# Shaping a minibinder against a TOBE domain

The target was a TOBE domain-containing protein from *Dehalobacterium formicoaceticum*, and the binder was a helical miniprotein of 78 residues.

Target sequence: MGTGKAENVFDAEIISEGDAKFALANGVKISVSTELEGRVKVSIAPEDIILSGGTFISSARNMLKGVVTDLKIGDRSVQVLLDIGIPLVVLITRQSLQDMNIQKGNELYAVFKTMAVKVIKP

Starting binder sequence: MSRRMSRAGARRFLRRFRREARRLDPALAEFYRLIGESFLQQLDAGRDPDEIFRELLEVISGYRRLRRIARRAWRAAS

In silico complex, binder last:
Amino acid sequence: MGTGKAENVFDAEIISEGDAKFALANGVKISVSTELEGRVKVSIAPEDIILSGGTFISSARNMLKGVVTDLKIGDRSVQVLLDIGIPLVVLITRQSLQDMNIQKGNELYAVFKTMAVKVIKP
Amino acid sequence: MSRRMSRAGARRFLRRFRREARRLDPALAEFYRLIGESFLQQLDAGRDPDEIFRELLEVISGYRRLRRIARRAWRAAS
Repeated sequence: MGTGKAENVFDAEIISEGDAKFALANGVKISVSTELEGRVKVSIAPEDIILSGGTFISSARNMLKGVVTDLKIGDRSVQVLLDIGIPLVVLITRQSLQDMNIQKGNELYAVFKTMAVKVIKP
Repeated sequence: MSRRMSRAGARRFLRRFRREARRLDPALAEFYRLIGESFLQQLDAGRDPDEIFRELLEVISGYRRLRRIARRAWRAAS
């Protein structure tokens, strides 16, 4: 499950609320598009997550508030570790880090589409 | 009460903003697309352009250069 490279894989339970489906991971509701039910694993590529200063009307159904817990600066990219109730890794470029004033303790929203969430049998 | 942005002005703003933002950081192209779609959707729904713009500035509050582009484009479209 875990790898040496940053990734986001969580154990979750699929729940339905009307026409919408969610993967519930340690109390965090992640909007998903899946035919699967019950216990699953969910996977979200760090590069498929956008960081935003706030919420907005969007086709991206996931906008989850979190706090930056760490920044891991690599040669070409930066891993932003964001606590949204579960530990989420977001991948940005070093150029983006310089443009953005991101620091440990900052509050940001993780923005991603239902289609960016892979739902996998355990 | 100062000058209120017209709907036509807001569309001029959005064209300029999208054009300029694209030149900043291609890795954020999807973010730029989503916020532009959101702006246009809200404008077409009849919301006050000045309110939409204020909310946009919050959404991009951590993006220094993008905020600068947004403010310049808004001023130019007024």

The site combined a largely nonpolar stretch of the target, running from Ile50 through Phe56 and Ile57, with a more polar region around Ser96, Asp99 and Asn101. Binder helices 2 and 3 covered the former, while the loop after helix 3 and the start of helix 4 reached the latter. All structures and binding effects described here were computed, and none has been checked by experiment.

Each round mutated the current lead, initially the starting design, and was judged against it.

## Helix 2 and the start of helix 4

Round 1 combined E58L and R64K. Binder Glu58 only grazed target Gly53 and Gly54, while Arg64 hydrogen-bonded to and lay against target Asn101 and shared a backbone hydrogen bond with Asp99. The predicted effect was neutral, and the lead stayed. Leu58 remained peripheral. Lys64 left Asn101 to rest against Asp99 but kept the backbone bond, suggesting that the Asn101 contacts were replaceable.

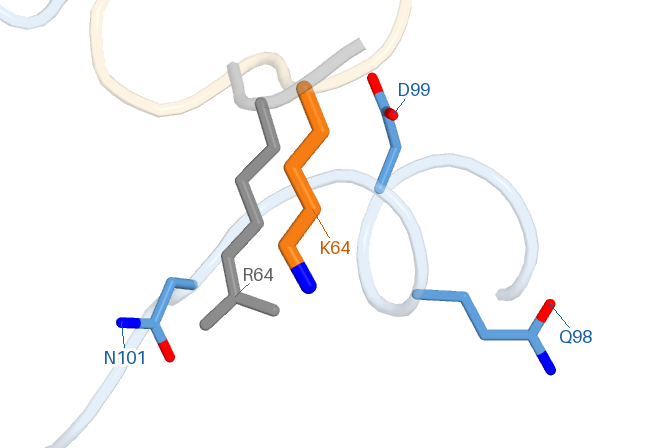
R64K near target Gln98, Asp99 and Asn101, with the old side chain in gray, the new one in orange and target residues in blue. These views use one predicted model apiece and draw its polar contacts as dashes; the description keeps to bonds found in a majority of the models.

Round 2 paired A27P with E30L. Binder Ala27 brushed target Thr93, and Glu30 lay against target Ile50 while forming a salt bridge with Lys113. The variant ranked far lower and was dropped. No reliable binding arrangement emerged. Leucine cannot form that salt bridge, and proline may have distorted the loop before helix 2, but their effects could not be separated.

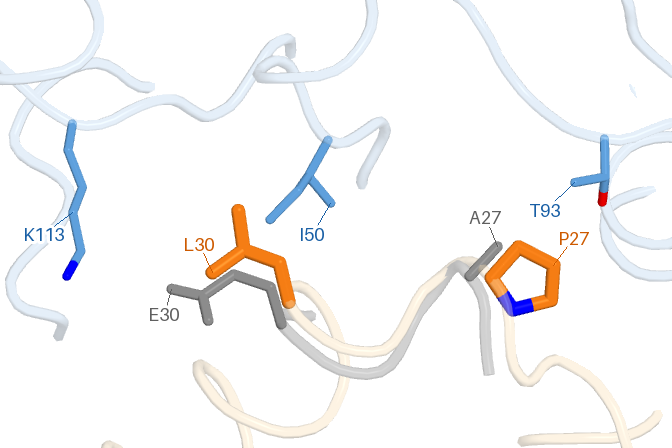
E30L and A27P beside target Ile50, Thr93 and Lys113.

Round 3 introduced F31Y and R64L. Binder Phe31 sat against target Ile50, Ser52 and Phe56, and Arg64 still engaged Asp99 and Asn101. The pair was predicted to strengthen binding and became the current lead. Tyr31 preserved the ring's contacts and added a hydrogen bond to Ser52. Leu64 retained only the backbone bond to Asp99, and binder Val59 gained a backbone bond with target Gly54. The added bonds may have helped, although neither mutation was tested alone.

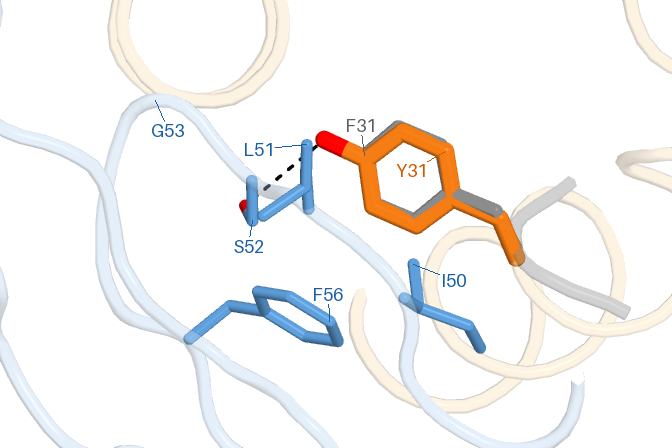
F31Y among target Ile50, Leu51, Ser52, Gly53 and Phe56.

Round 4 made the single mutation E37T in helix 2, where binder Glu37 had no persistent contact with the target. The predicted effect was strongly negative, so glutamate stayed. Thr37 made no lasting contact either, leaving the interface without an explanation. Threonine branches close to the backbone and favors helices less than glutamate does, so it may have unsettled the helix.

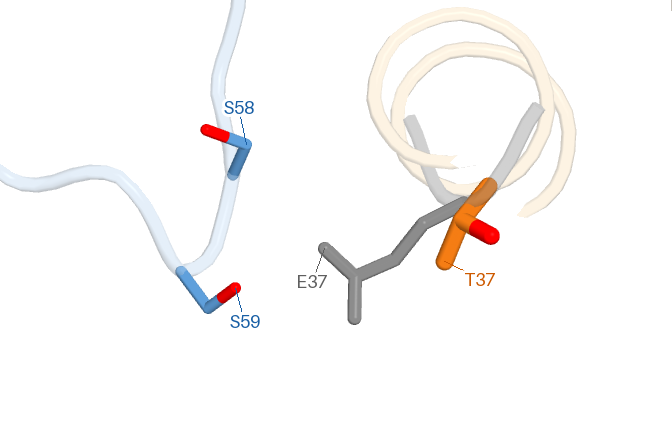
E37T with target Ser58 and Ser59.

## The aromatic residues and their surroundings

In round 5, Y63W replaced a binder loop tyrosine that hydrogen-bonded to the backbone of target Leu51 and leaned on Met100. This was predicted to weaken binding and was not kept. Trp63 touched Leu51, Ser52 and Met100 but lacked the hydrogen bond, and the bond between binder Val59 and target Gly54 also disappeared. A broader ring apparently could not compensate for a well-placed hydroxyl.

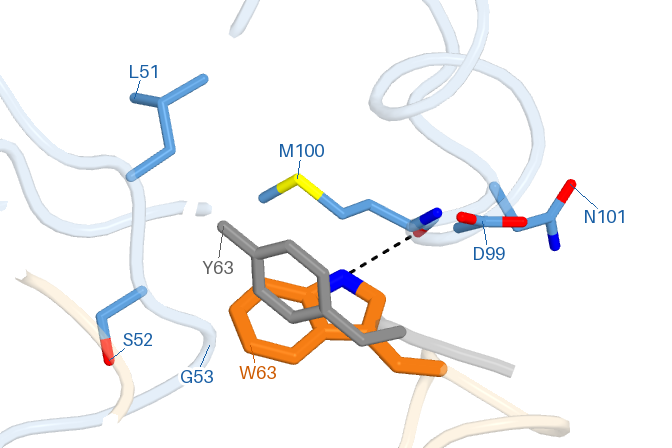
Y63W amid target Leu51, Ser52, Gly53, Asp99, Met100 and Asn101.

Round 6 combined Y31F and L64P. Binder Tyr31 contacted target Ile50, Ser52 and Phe56, with a hydrogen bond to Ser52, while Leu64 bonded through its backbone to target Asp99. The variant ranked lower and was set aside. Phe31 kept the ring contacts without the hydrogen bond, and Pro64 scarcely reached Asp99. Binder Asp25 gained a bond to target Thr93, while Val59 lost its bond to Gly54. Proline lacks a backbone amide hydrogen, which offers a plausible cause, though the two mutations were not separated.

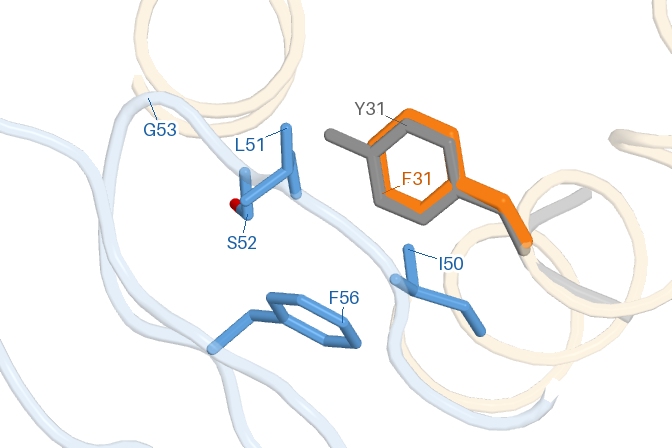
Y31F beside target Ile50, Leu51, Ser52, Gly53 and Phe56.

Round 7 tested L28Q with Y31N. Binder Leu28 made only glancing contact with target Ser96, whereas Tyr31 covered Ile50, Ser52 and Phe56. Predicted binding weakened sharply, and the lead was unchanged. The model could not place this variant with confidence. Small, polar asparagine probably could not substitute for a ring on that surface, and losing Leu28 may also have disturbed the binder's own packing.

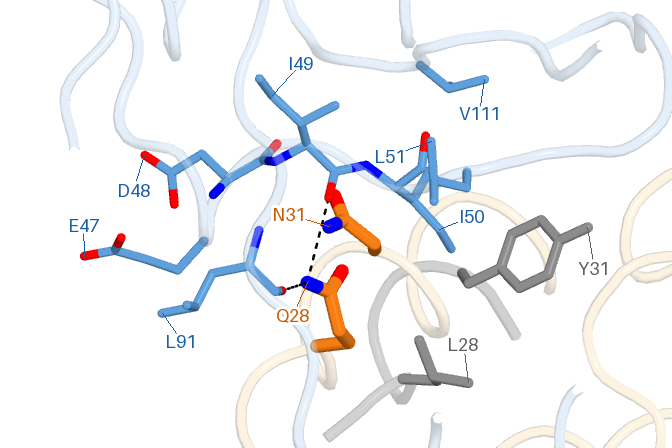
Y31N and L28Q with target Glu47, Asp48, Ile49, Ile50, Leu51, Leu91 and Val111.

Round 8 brought together D25E and I35V. Binder Asp25 hydrogen-bonded to target Ser96 near the like-charged Asp99, and Ile35 rested against target Phe56. The pair ranked far lower and was discarded. Its position on the target was uncertain. Glutamate might have carried its negative charge closer to Asp99, or valine might have left a gap beside Phe56, but neither explanation was isolated.

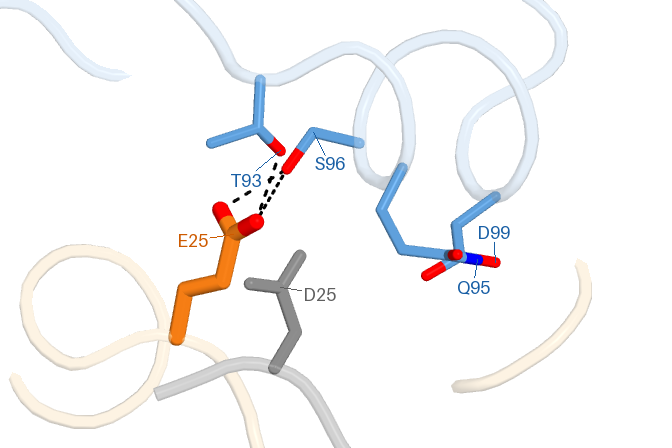
D25E near target Thr93, Gln95, Ser96 and Asp99.

## Around the loop between helices 3 and 4

Round 9 made G62P, at a binder glycine whose backbone hydrogen-bonded to that of target Asn101. The predicted effect was positive, and proline was carried forward. Pro62 nestled against target Gly53 and Leu108, although this model showed neither the Asn101 bond nor the bond from binder Val59 to Gly54. The compact ring probably supplied nonpolar contact that glycine could not, and it may have stiffened the loop.

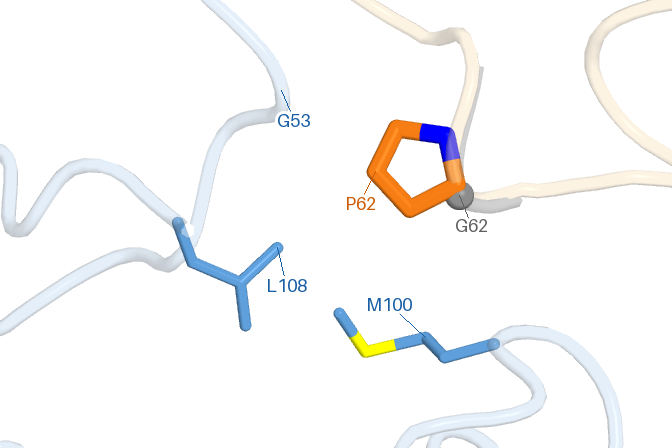
G62P beside target Gly53, Met100 and Leu108.

Round 10 turned to Y63M. Binder Tyr63 still bonded to the backbone of target Leu51 and lay against Met100. The mutation was predicted to weaken binding greatly, so tyrosine remained. Met63 kept only the Met100 contact. Both replacements had now lost the Leu51 bond, and methionine's larger penalty suggested that the aromatic ring mattered too.

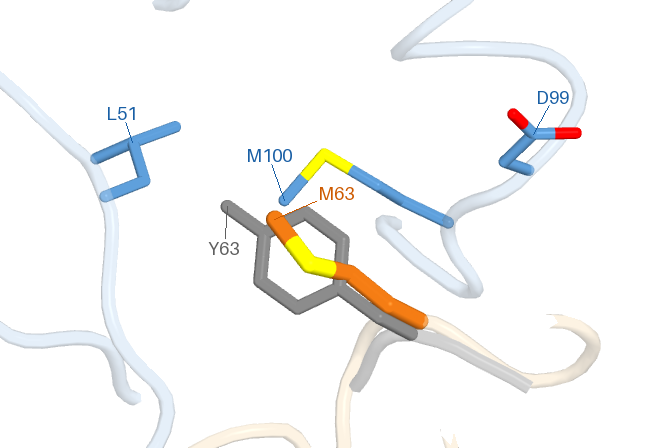
Y63M with target Leu51, Asp99 and Met100.

Round 11 paired E30D and L64A. In the current lead, binder Glu30 rested on target Ile50, and Leu64 made its backbone bond to Asp99. The variant ranked about level and was not adopted. Asp30 hardly reached Ile50, while Ala64 preserved the bond. Binder Asp25 gained a hydrogen bond to target Thr93, and Val59 a contact with Gly54. Unless opposing effects canceled, a long side chain seemed unnecessary at either mutated position.

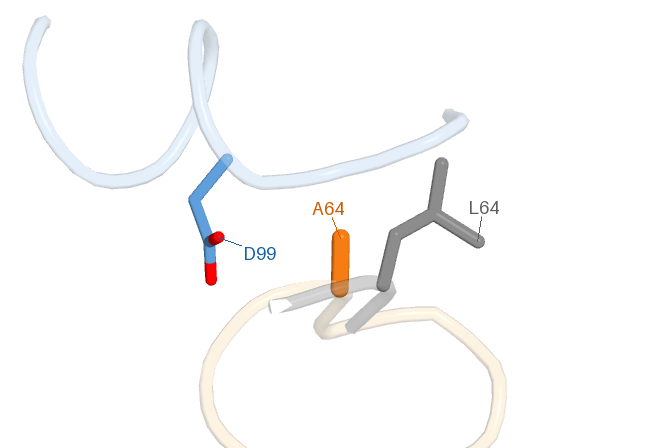
L64A next to target Asp99.

In round 12, P62W replaced the binder proline lying against target Gly53 and Leu108. The design ranked far lower, and proline stayed. Trp62 reached target Leu51, Ser52, Gly53, Met100, Ile102 and Leu108 and made the backbone bond with Asn101. Binder Leu34 newly touched target Ser58, and Tyr63 touched Asp99. However, Tyr63 lost its bond to Leu51, and binder Gln42 left target Ile57. The bulky ring probably shifted the binder, gaining contact at the expense of more useful interactions.

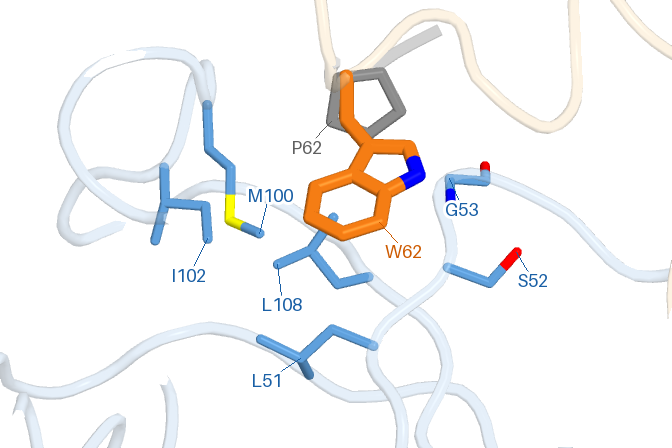
P62W among target Leu51, Ser52, Gly53, Met100, Ile102 and Leu108.

## The rim and center of the interface

Round 13 combined D25A and L66M. Binder Asp25 hydrogen-bonded to target Ser96, while Leu66 had no regular target partner. Predicted binding was essentially unchanged, and the lead stood. Neither new residue held a contact. Binder Ser38 settled against target Phe56 and Ile57, and Val59 against Gly54, while Glu30 left Ile50 and Arg65 lost its salt bridge to Asp99. The Ser96 bond appeared dispensable, perhaps because removing Asp25 also removed a negative charge near Asp99.

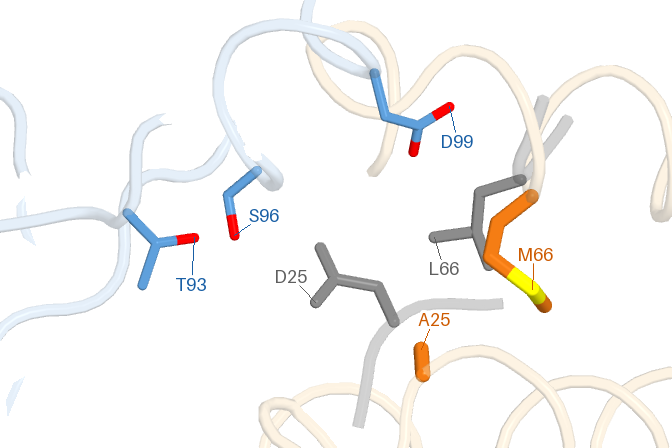
D25A and L66M with target Thr93, Ser96 and Asp99.

Round 14 introduced Y63V and L64T. Binder Tyr63 engaged target Leu51 and Met100, and Leu64 bonded to the Asp99 backbone. The predicted effect was strongly negative, and both were dropped. No dependable complex was obtained. Valine has neither tyrosine's reach nor its hydroxyl, so the result fit the other replacements at position 63, although threonine may have contributed.

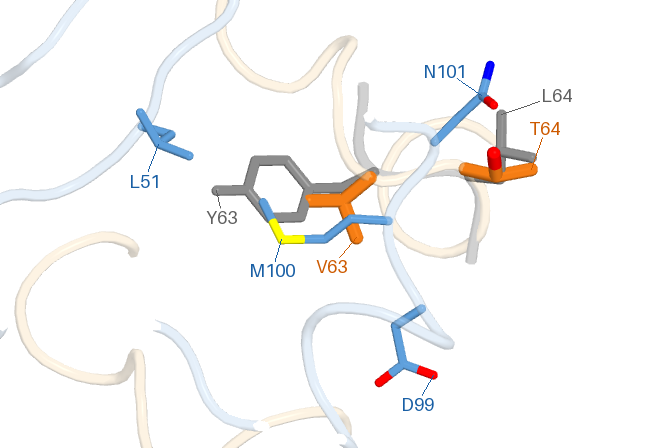
Y63V and L64T near target Leu51, Asp99, Met100 and Asn101.

Round 15 tested Y31W alone. Binder Tyr31 lay across target Ile50, Ser52 and Phe56 and hydrogen-bonded to Ser52. The variant ranked lower and was not retained. Trp31 touched the same residues without the hydrogen bond, and target Phe56 lost contact with binder Leu34 while gaining it with Ser38. The larger ring may have disturbed the fit of helix 2.

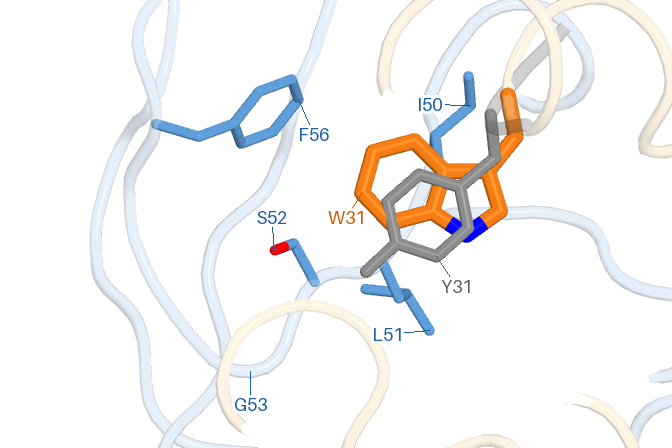
Y31W against target Ile50, Leu51, Ser52, Gly53 and Phe56.

Round 16 paired L24R with Y31F. Binder Leu24, in helix 1, just skimmed target Asp99, and Tyr31 held its ring contacts and its bond to Ser52. This variant ranked higher and became the current lead. Arg24 formed a salt bridge with Asp99 and a hydrogen bond through its backbone to target Gln95. Phe31 kept the ring contacts without the Ser52 bond. Binder Arg65 lost its own salt bridge to Asp99, and Ile35 its contact with Phe56. Arginine's charge plausibly suited this acidic spot, though its contribution was not isolated. The hydroxyl at position 31 was evidently not essential in this setting.

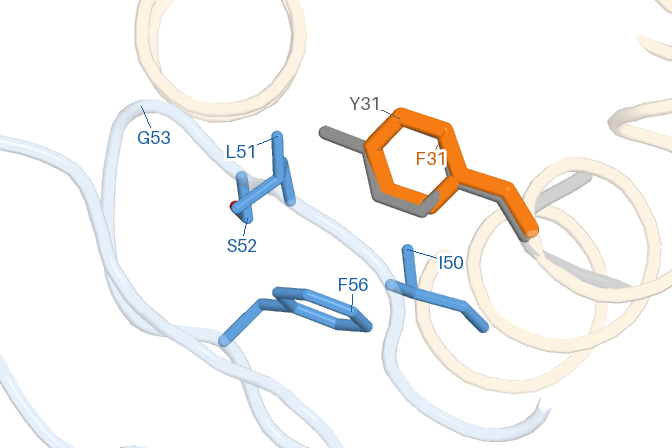
Y31F alongside target Ile50, Leu51, Ser52, Gly53 and Phe56.

## The assembled interface

The design from round 16 was the best overall, ranking far above the start with a confidently predicted interface. It carried L24R, G62P and R64L, with position 31 back at phenylalanine. In its model, binder Pro62 also touched target Ser52 and made the backbone bond with Asn101, while Leu64 lay against Met100 and Asn101.

Final binder sequence: MSRRMSRAGARRFLRRFRREARRRDPALAEFYRLIGESFLQQLDAGRDPDEIFRELLEVISPYLRLRRIARRAWRAAS

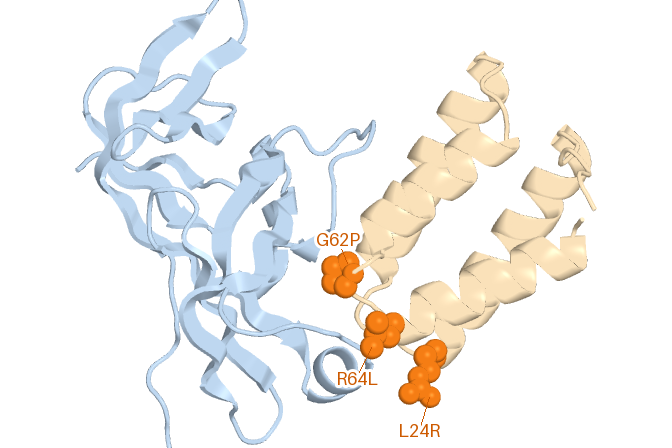
The final complex, with the target in pale blue, the binder in pale orange and side chains that differ from the start as orange spheres.

## What the target wants from a binder

The predictions favored a phenylalanine or tyrosine at binder position 31 over target Ile50, Ser52 and Phe56, with Leu34 and Val59 also covering Phe56. They favored tyrosine at 63, able to bond to the target's Leu51 backbone while touching Met100, and a compact proline at 62 against Gly53 and Leu108. Near target Asp99, the best design had arginine at 24 and a backbone hydrogen bond from position 64, which arginine, lysine, leucine and alanine all preserved.

The predictions disfavored tryptophan at 31, 62 or 63, smaller nonaromatic residues at 63, and threonine at 37 despite its lack of target contact. Proline at 27 or 64 and asparagine at 31 also warranted caution, though each was tested only in a pair. Overall, the models favored side chains that fit closely and preserved the bond to Leu51 over those that simply touched more of the target.